Scientist: The target is Salmolysin: MDSGAYLASQLAKGFARSLQQRAARLGFSPGQFPVLLELWAEDGLTQKQLLARVDIEQATMANTLARMARDGLIDRRPHPSDKRAQLIFLTDKAKGMEDDAIEAAREADLALFQGFKSFERELTLEYIRRLLDNAKKL

The starting antibody Fv, with heavy (HC) and light (LC) chains each numbered sequentially, is: VH: EVQLQQSGPELVQPGASVKISCKTSGYKLFRKYMHWVKQSHGKSLEWIGGINKILGKSSYKQSFKDKATLTVDKSSSTAYMELNSLTSEDSAVYYCATSMLAYWGQGTLVTVSA VL: DILLTQSPAILSVSPGERVSFSCRASQSTELDLHWFQQRINGSPRLLIEYASRRASGIPSRFSGSGSGTDFTLTINSVESEDIADYYCQQNYDETYTFGSGTKLEIK

Computed backbone of the complex, before any changes:
């Protein structure tokens, strides 16, 4: 296949399938993982902060957060000092899975790089980052 | 105990680049979001940007988007900020900070001499 | 952009006095407003998070209040070690704006 857009779309699906195989046992889905990564890095974010960090549409973020709440991964609690404010906190379930989830993601990535030499994997990631940098300039 | 150790002071010429390091101590701190903050002499603090160390994904204040580049070396748990095309206006103390700005490095003085 | 306006620029008080620092936001930050202390030649130190919650290790003489656009940091009995610059800071819109600061002087 000679389309970068088509190949990138298929590759994204491949990474998601690889992660899904490992994530199901832990209790999350691949679409939730970027949000989990931001909240593990800093808990108690607003949806506005999450939108700034996770490059997805507002409606998609709202749907993802709703699913994460239903899955027991987050709580949308009133701010400690103002009940009108909404902060997104990880539940104990989600906090407890951090190490296992990050390892699962690492294993999911390595599965797609089976047969690659270490430098080949690093170059592939670097080229993908360059494409992503160019995409942010659009 | 959380400790952020920054590289030492830099004296550089205009037009050059400088790369500041920030190494975290602590078994999970390499995963925490790393913020970078500028403070010019006698002035307030300015947020430059931050980086998710697992994703390697950076976010920048618009005014620093063309000035600063944030990276991480996962193997050494070290975050870096590179400042390019230095001018005298870039002379400042630069801080790294983590955990919603609860923990700060000691600061790195950058002096751009004419 | 959310602007944080601190007033006054300088506060000069005697030891043991109560002092209050004002921070006003140009638009609501809800409660994502935080307070920092910076002593001469020191790194910033988090005092109050989320408008009113003292950070770990912060003496009880420090307190914070407010919501939306108007916020106050209070030291109920100033000590000589409190000589510093004080900054408010917001996390609401991922720009992490700091106020211009208020310098505390002790007579």

All structures and binding effects here are a model's predictions, not measurements.

Does the HC M100K + LC L31N + LC Y92D variant hold the target more tightly?

Colleague: Seemingly not; its predicted grip stays similar. HC Lys100 trades methionine's packing against target Leu45 for hydrogen bonds to the target backbone at Asp43 and Gly44. LC Asn31 bonds through its backbone to target His79 and Ser81, while LC Asp92 nearly loses target Lys48. Gains and losses may cancel, and the start remains the working design.

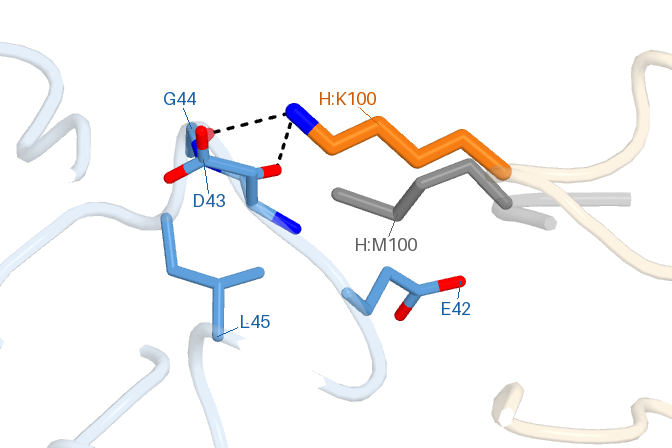
HC M100K, with the old side chain gray, the new one orange, and target Glu42, Asp43, Gly44 and Leu45 blue. Here and below, any dashes link polar atoms that lie close in one sampled model; a bond that most other predictions lack is treated as absent in the text.

Scientist: Would the antibody bind better or worse after LC D32A?

Colleague: Far worse, by prediction. The aspartate only grazes target Thr46, His79 and Leu87, yet with alanine the model finds no reliable binding arrangement. Those slight contacts don't explain the drop.

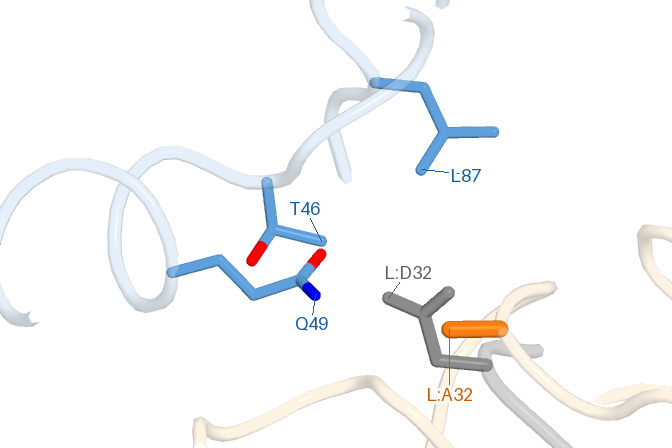
LC D32A beside target Thr46, Gln49 and Leu87.

Scientist: With LC L31N alone, would it hold on more firmly?

Colleague: No, about as firmly in the model. Leucine rests against target His79, Ser81 and Asp82. Asparagine gives up the serine but hydrogen-bonds to the histidine, suggesting this patch accepts a polar partner.

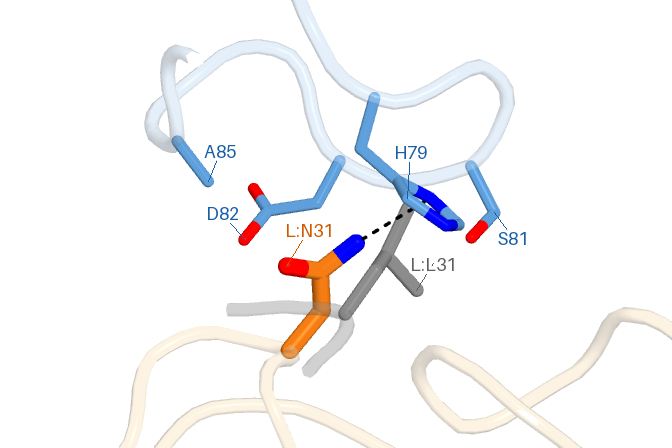
LC L31N beside target His79, Ser81 and Asp82.

Scientist: In what direction, if any, would HC Y33W move binding?

Colleague: Predicted binding stays put. The larger ring keeps target Ala41 but leaves Glu42 and Arg53, and the antibody shifts. HC His35 and HC Asn52 lose hydrogen bonds, perhaps offset by a new salt bridge from HC Lys57 to target Glu38.

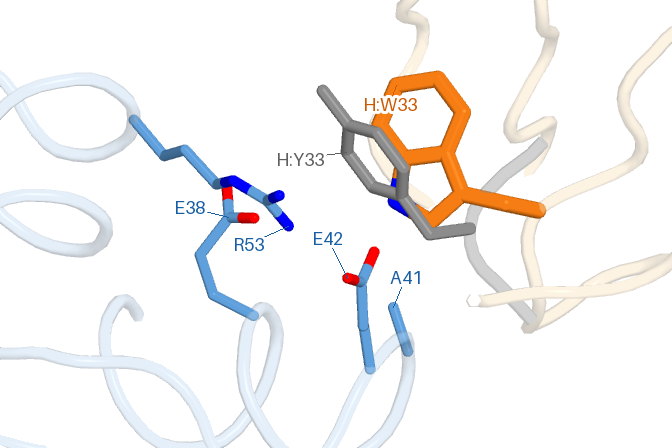
HC Y33W among target Glu38, Ala41, Glu42 and Arg53.

Scientist: Does HC L55F + LC S52F + LC Y96R disrupt association?

Colleague: Yes, severely in the prediction, which yields no dependable complex. The original residues respectively pack against target Leu37 and hydrogen-bond to target Ser81 and Arg53. Facing that arginine with another could cause repulsion, but this round cannot single out a substitution.

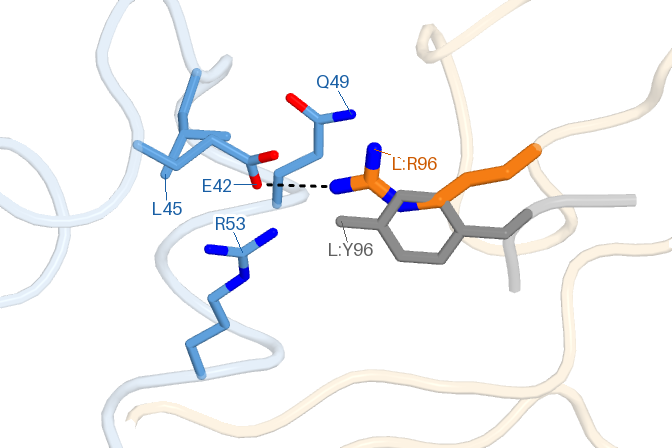
LC Y96R near target Glu42, Gln49 and Arg53.

Scientist: Does HC N52S + LC Y50W + LC D93E tighten the hold?

Colleague: Seemingly not; the modelled grip loosens. HC Ser52 loses asparagine's hydrogen bonds to target Leu37 and Glu38, and LC Glu93 leaves target Lys48. LC Trp50 keeps target Leu87 and adds Gly44, apparently too little compensation.

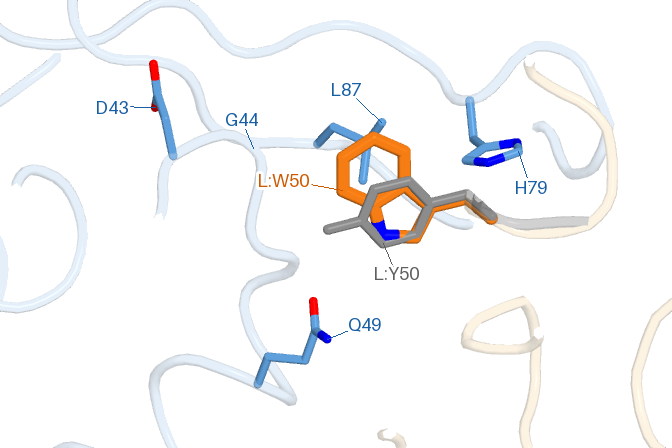
LC Y50W near target Gly44, His79 and Leu87, with the old binder laid onto the new pose.

Scientist: Is binding better or worse after HC G56R + LC E30G + LC L31D?

Colleague: Better, the model predicts, and all three enter the working design. HC Arg56 reaches target Arg129, adding packing where glycine had none, though between like charges. LC Gly30 gives up target Ala85, and LC Asp31 moves from leucine's partners to target Pro80. Nearby, LC Tyr92 gains a hydrogen bond to target Asp82. The credit cannot be divided.

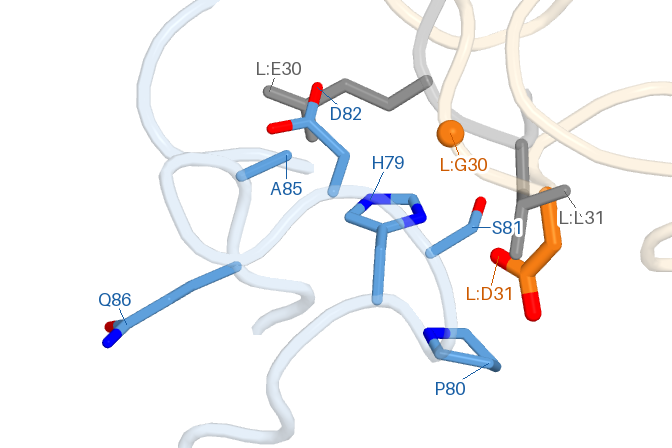
LC L31D + LC E30G beside target His79, Pro80, Ser81, Asp82 and Ala85.

Scientist: Would adding LC G30I give a firmer hold?

Colleague: No, a less firm one is predicted. Isoleucine packs against target His79 and Leu87, whereas glycine hardly meets the target, but LC Tyr92 loses its bond to target Asp82. A branched side chain may restrict how this loop settles.

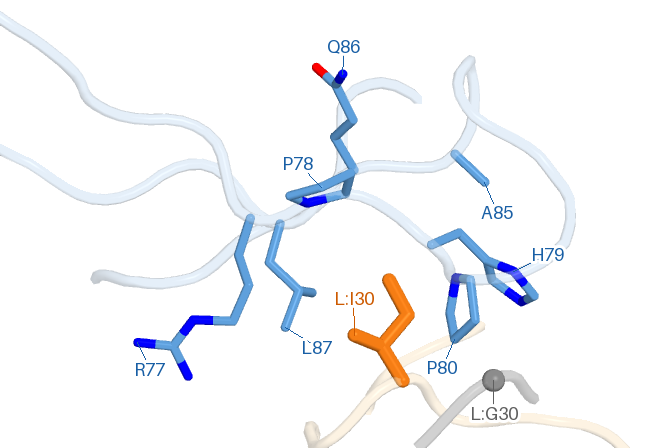
LC G30I near target His79, Ala85 and Leu87.

Scientist: Which way would HC M100K + LC G30I + LC Y92D move binding?

Colleague: Downward, as computed. HC Lys100 swaps a backbone hydrogen bond with target Glu42 for a bond to Asp43, and LC Ile30 makes only glancing contact. LC Asp92 forfeits tyrosine's contacts with target Thr46, Asp82 and Ala85. Any of these could contribute.

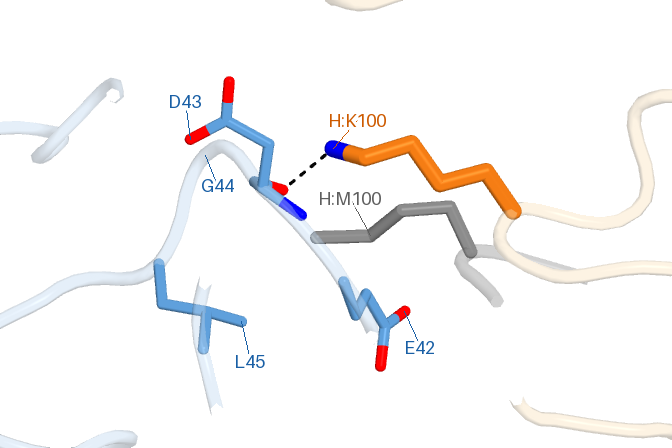
HC M100K beside target Glu42, Asp43, Gly44 and Leu45.

Scientist: Does HC I54L disrupt association?

Colleague: No, predicted association improves, and the substitution is kept. Isoleucine has no lasting contact in the working design, while leucine brushes target Leu37 and Ile102. Its different branching may suit that hydrophobic pair. HC Lys32 also gains packing against target Ala41 and a salt bridge to Glu98.

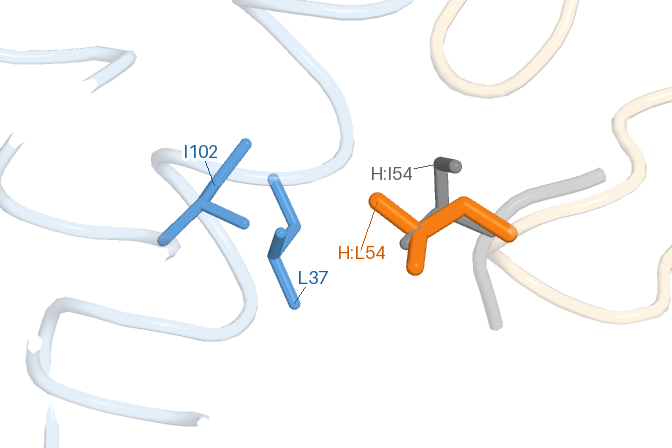
HC I54L beside target Leu37 and Ile102.

Scientist: Does the HC L54G variant grip more tightly?

Colleague: Seemingly not; its computed grip loosens. Without a side chain, the light touch on target Leu37 and Ile102 disappears, suggesting it has some value. LC Ser67 also loses a hydrogen bond to target His79.

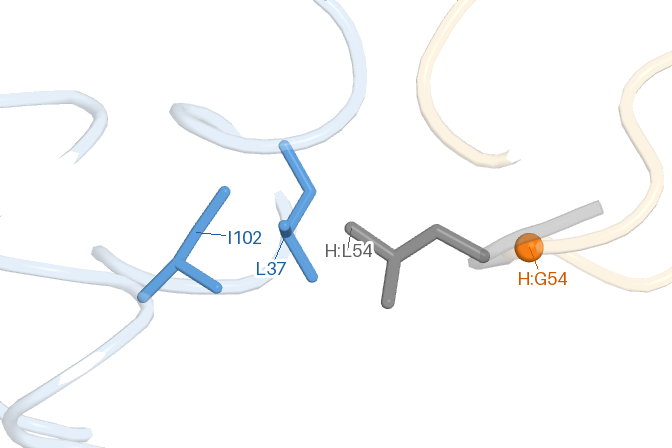
HC L54G beside target Leu37 and Ile102.

Scientist: Would it bind better or worse after LC D31N?

Colleague: Worse, according to the model. Both side chains pack against and hydrogen-bond to target His79, but LC Ser67 loses its bond to that histidine. Since their shapes are alike, aspartate's negative charge may be what matters.

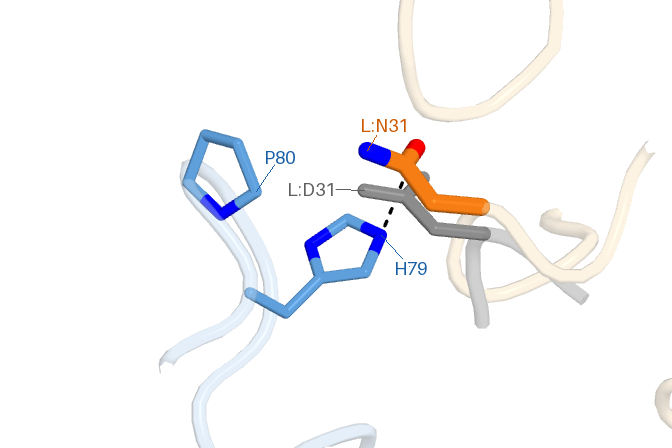
LC D31N beside target His79 and Pro80.

Scientist: With HC L54P, would it hold more firmly?

Colleague: No, less firmly, by prediction. Proline loses touch with target Leu37 and Ile102, and the links from HC Lys32 to target Glu98 and LC Ser67 to target His79 disappear. Like glycine, it may lack the reach.

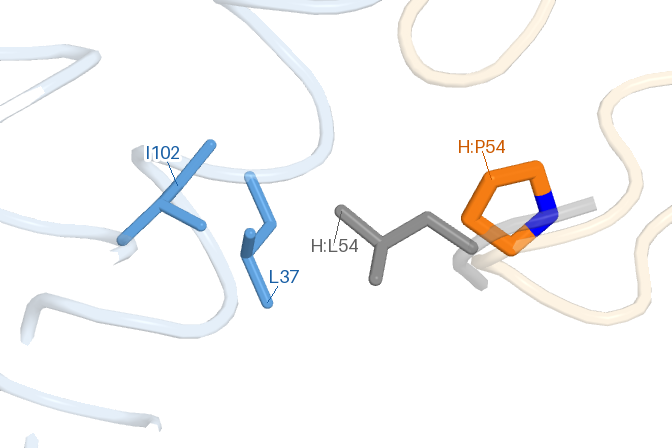
HC L54P beside target Leu37 and Ile102.

Scientist: Where does HC N52S alone move binding?

Colleague: Nowhere much in the model, so asparagine stays. In this working design it merely skims target Ala41, as serine does, so there is probably little to lose.

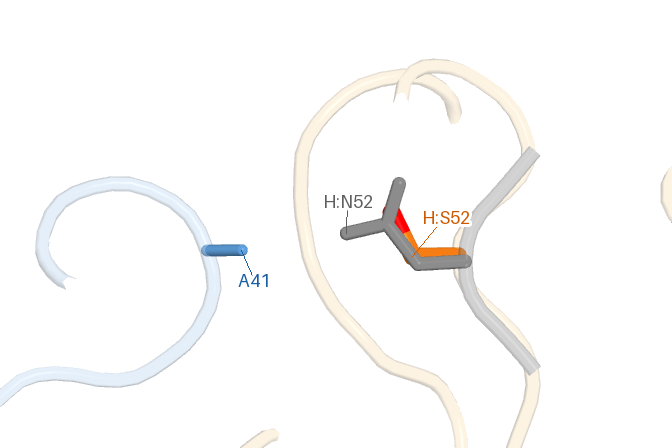
HC N52S beside target Ala41.

Scientist: Does LC D32A disrupt association in the current working design?

Colleague: No, it promotes predicted association and is kept. Alanine gives up a hydrogen bond to target Gln49 and only grazes Thr46 and Leu87. However, HC Tyr33 gains a backbone hydrogen bond with target Ala41 and packing against Arg53, while HC Met100 gains target Leu45. The smaller residue may let the heavy chain seat better here. The same substitution is very damaging in the starting design, so its effect appears to depend on the other changes.

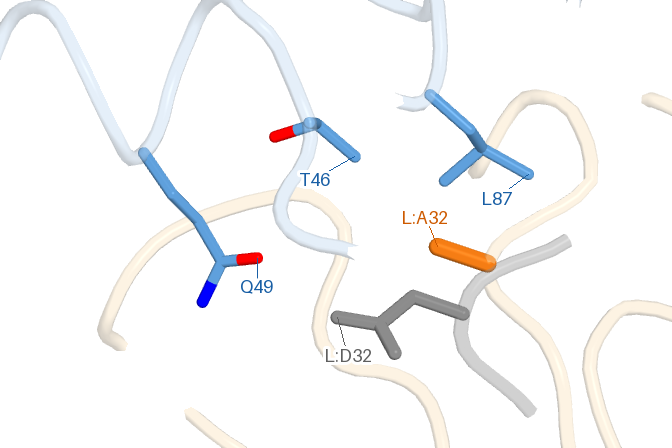
LC D32A beside target Thr46, Gln49 and Leu87.

Scientist: Which design comes out best overall?

Colleague: The one carrying HC I54L + HC G56R + LC E30G + LC L31D + LC D32A, predicted to bind far better than the start: VH: EVQLQQSGPELVQPGASVKISCKTSGYKLFRKYMHWVKQSHGKSLEWIGGINKLLRKSSYKQSFKDKATLTVDKSSSTAYMELNSLTSEDSAVYYCATSMLAYWGQGTLVTVSA VL: DILLTQSPAILSVSPGERVSFSCRASQSTGDALHWFQQRINGSPRLLIEYASRRASGIPSRFSGSGSGTDFTLTINSVESEDIADYYCQQNYDETYTFGSGTKLEIK

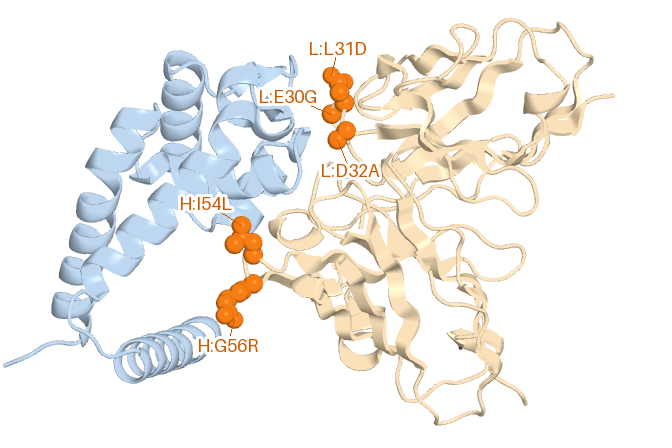
The final complex, with the target pale blue, the binder pale orange and side chains differing from the start as orange spheres.

Scientist: What does this target want from a binder?

Colleague: The predictions favor positive side chains against its acidic ones: HC Lys28 and Arg31 at the target's Glu98–Asp99 patch, and HC Lys57 at target Glu38. HC Tyr33, His35 and Met100 gather around target Glu42 with packing and hydrogen bonds. HC Leu55 covers target Leu37, with leucine also preferred at HC 54.

On the light chain, they favor aromatic packing from LC Tyr50 against target Leu87 and Phe89, and from LC Tyr92 against target Lys48, Asp82 and Ala85. Acidic LC Asp31 and Glu94 pair with target Arg77 and Arg53 respectively, while LC Asn91 and Tyr96 hydrogen-bond to target Gln49. Glycine suits LC 30, and alanine suits LC 32 once the other retained substitutions are present.

They disfavor glycine or proline at HC 54, isoleucine at LC 30 and replacing LC Asp31 with asparagine. LC Y96R deserves caution too, although the evidence against it comes only from a combination.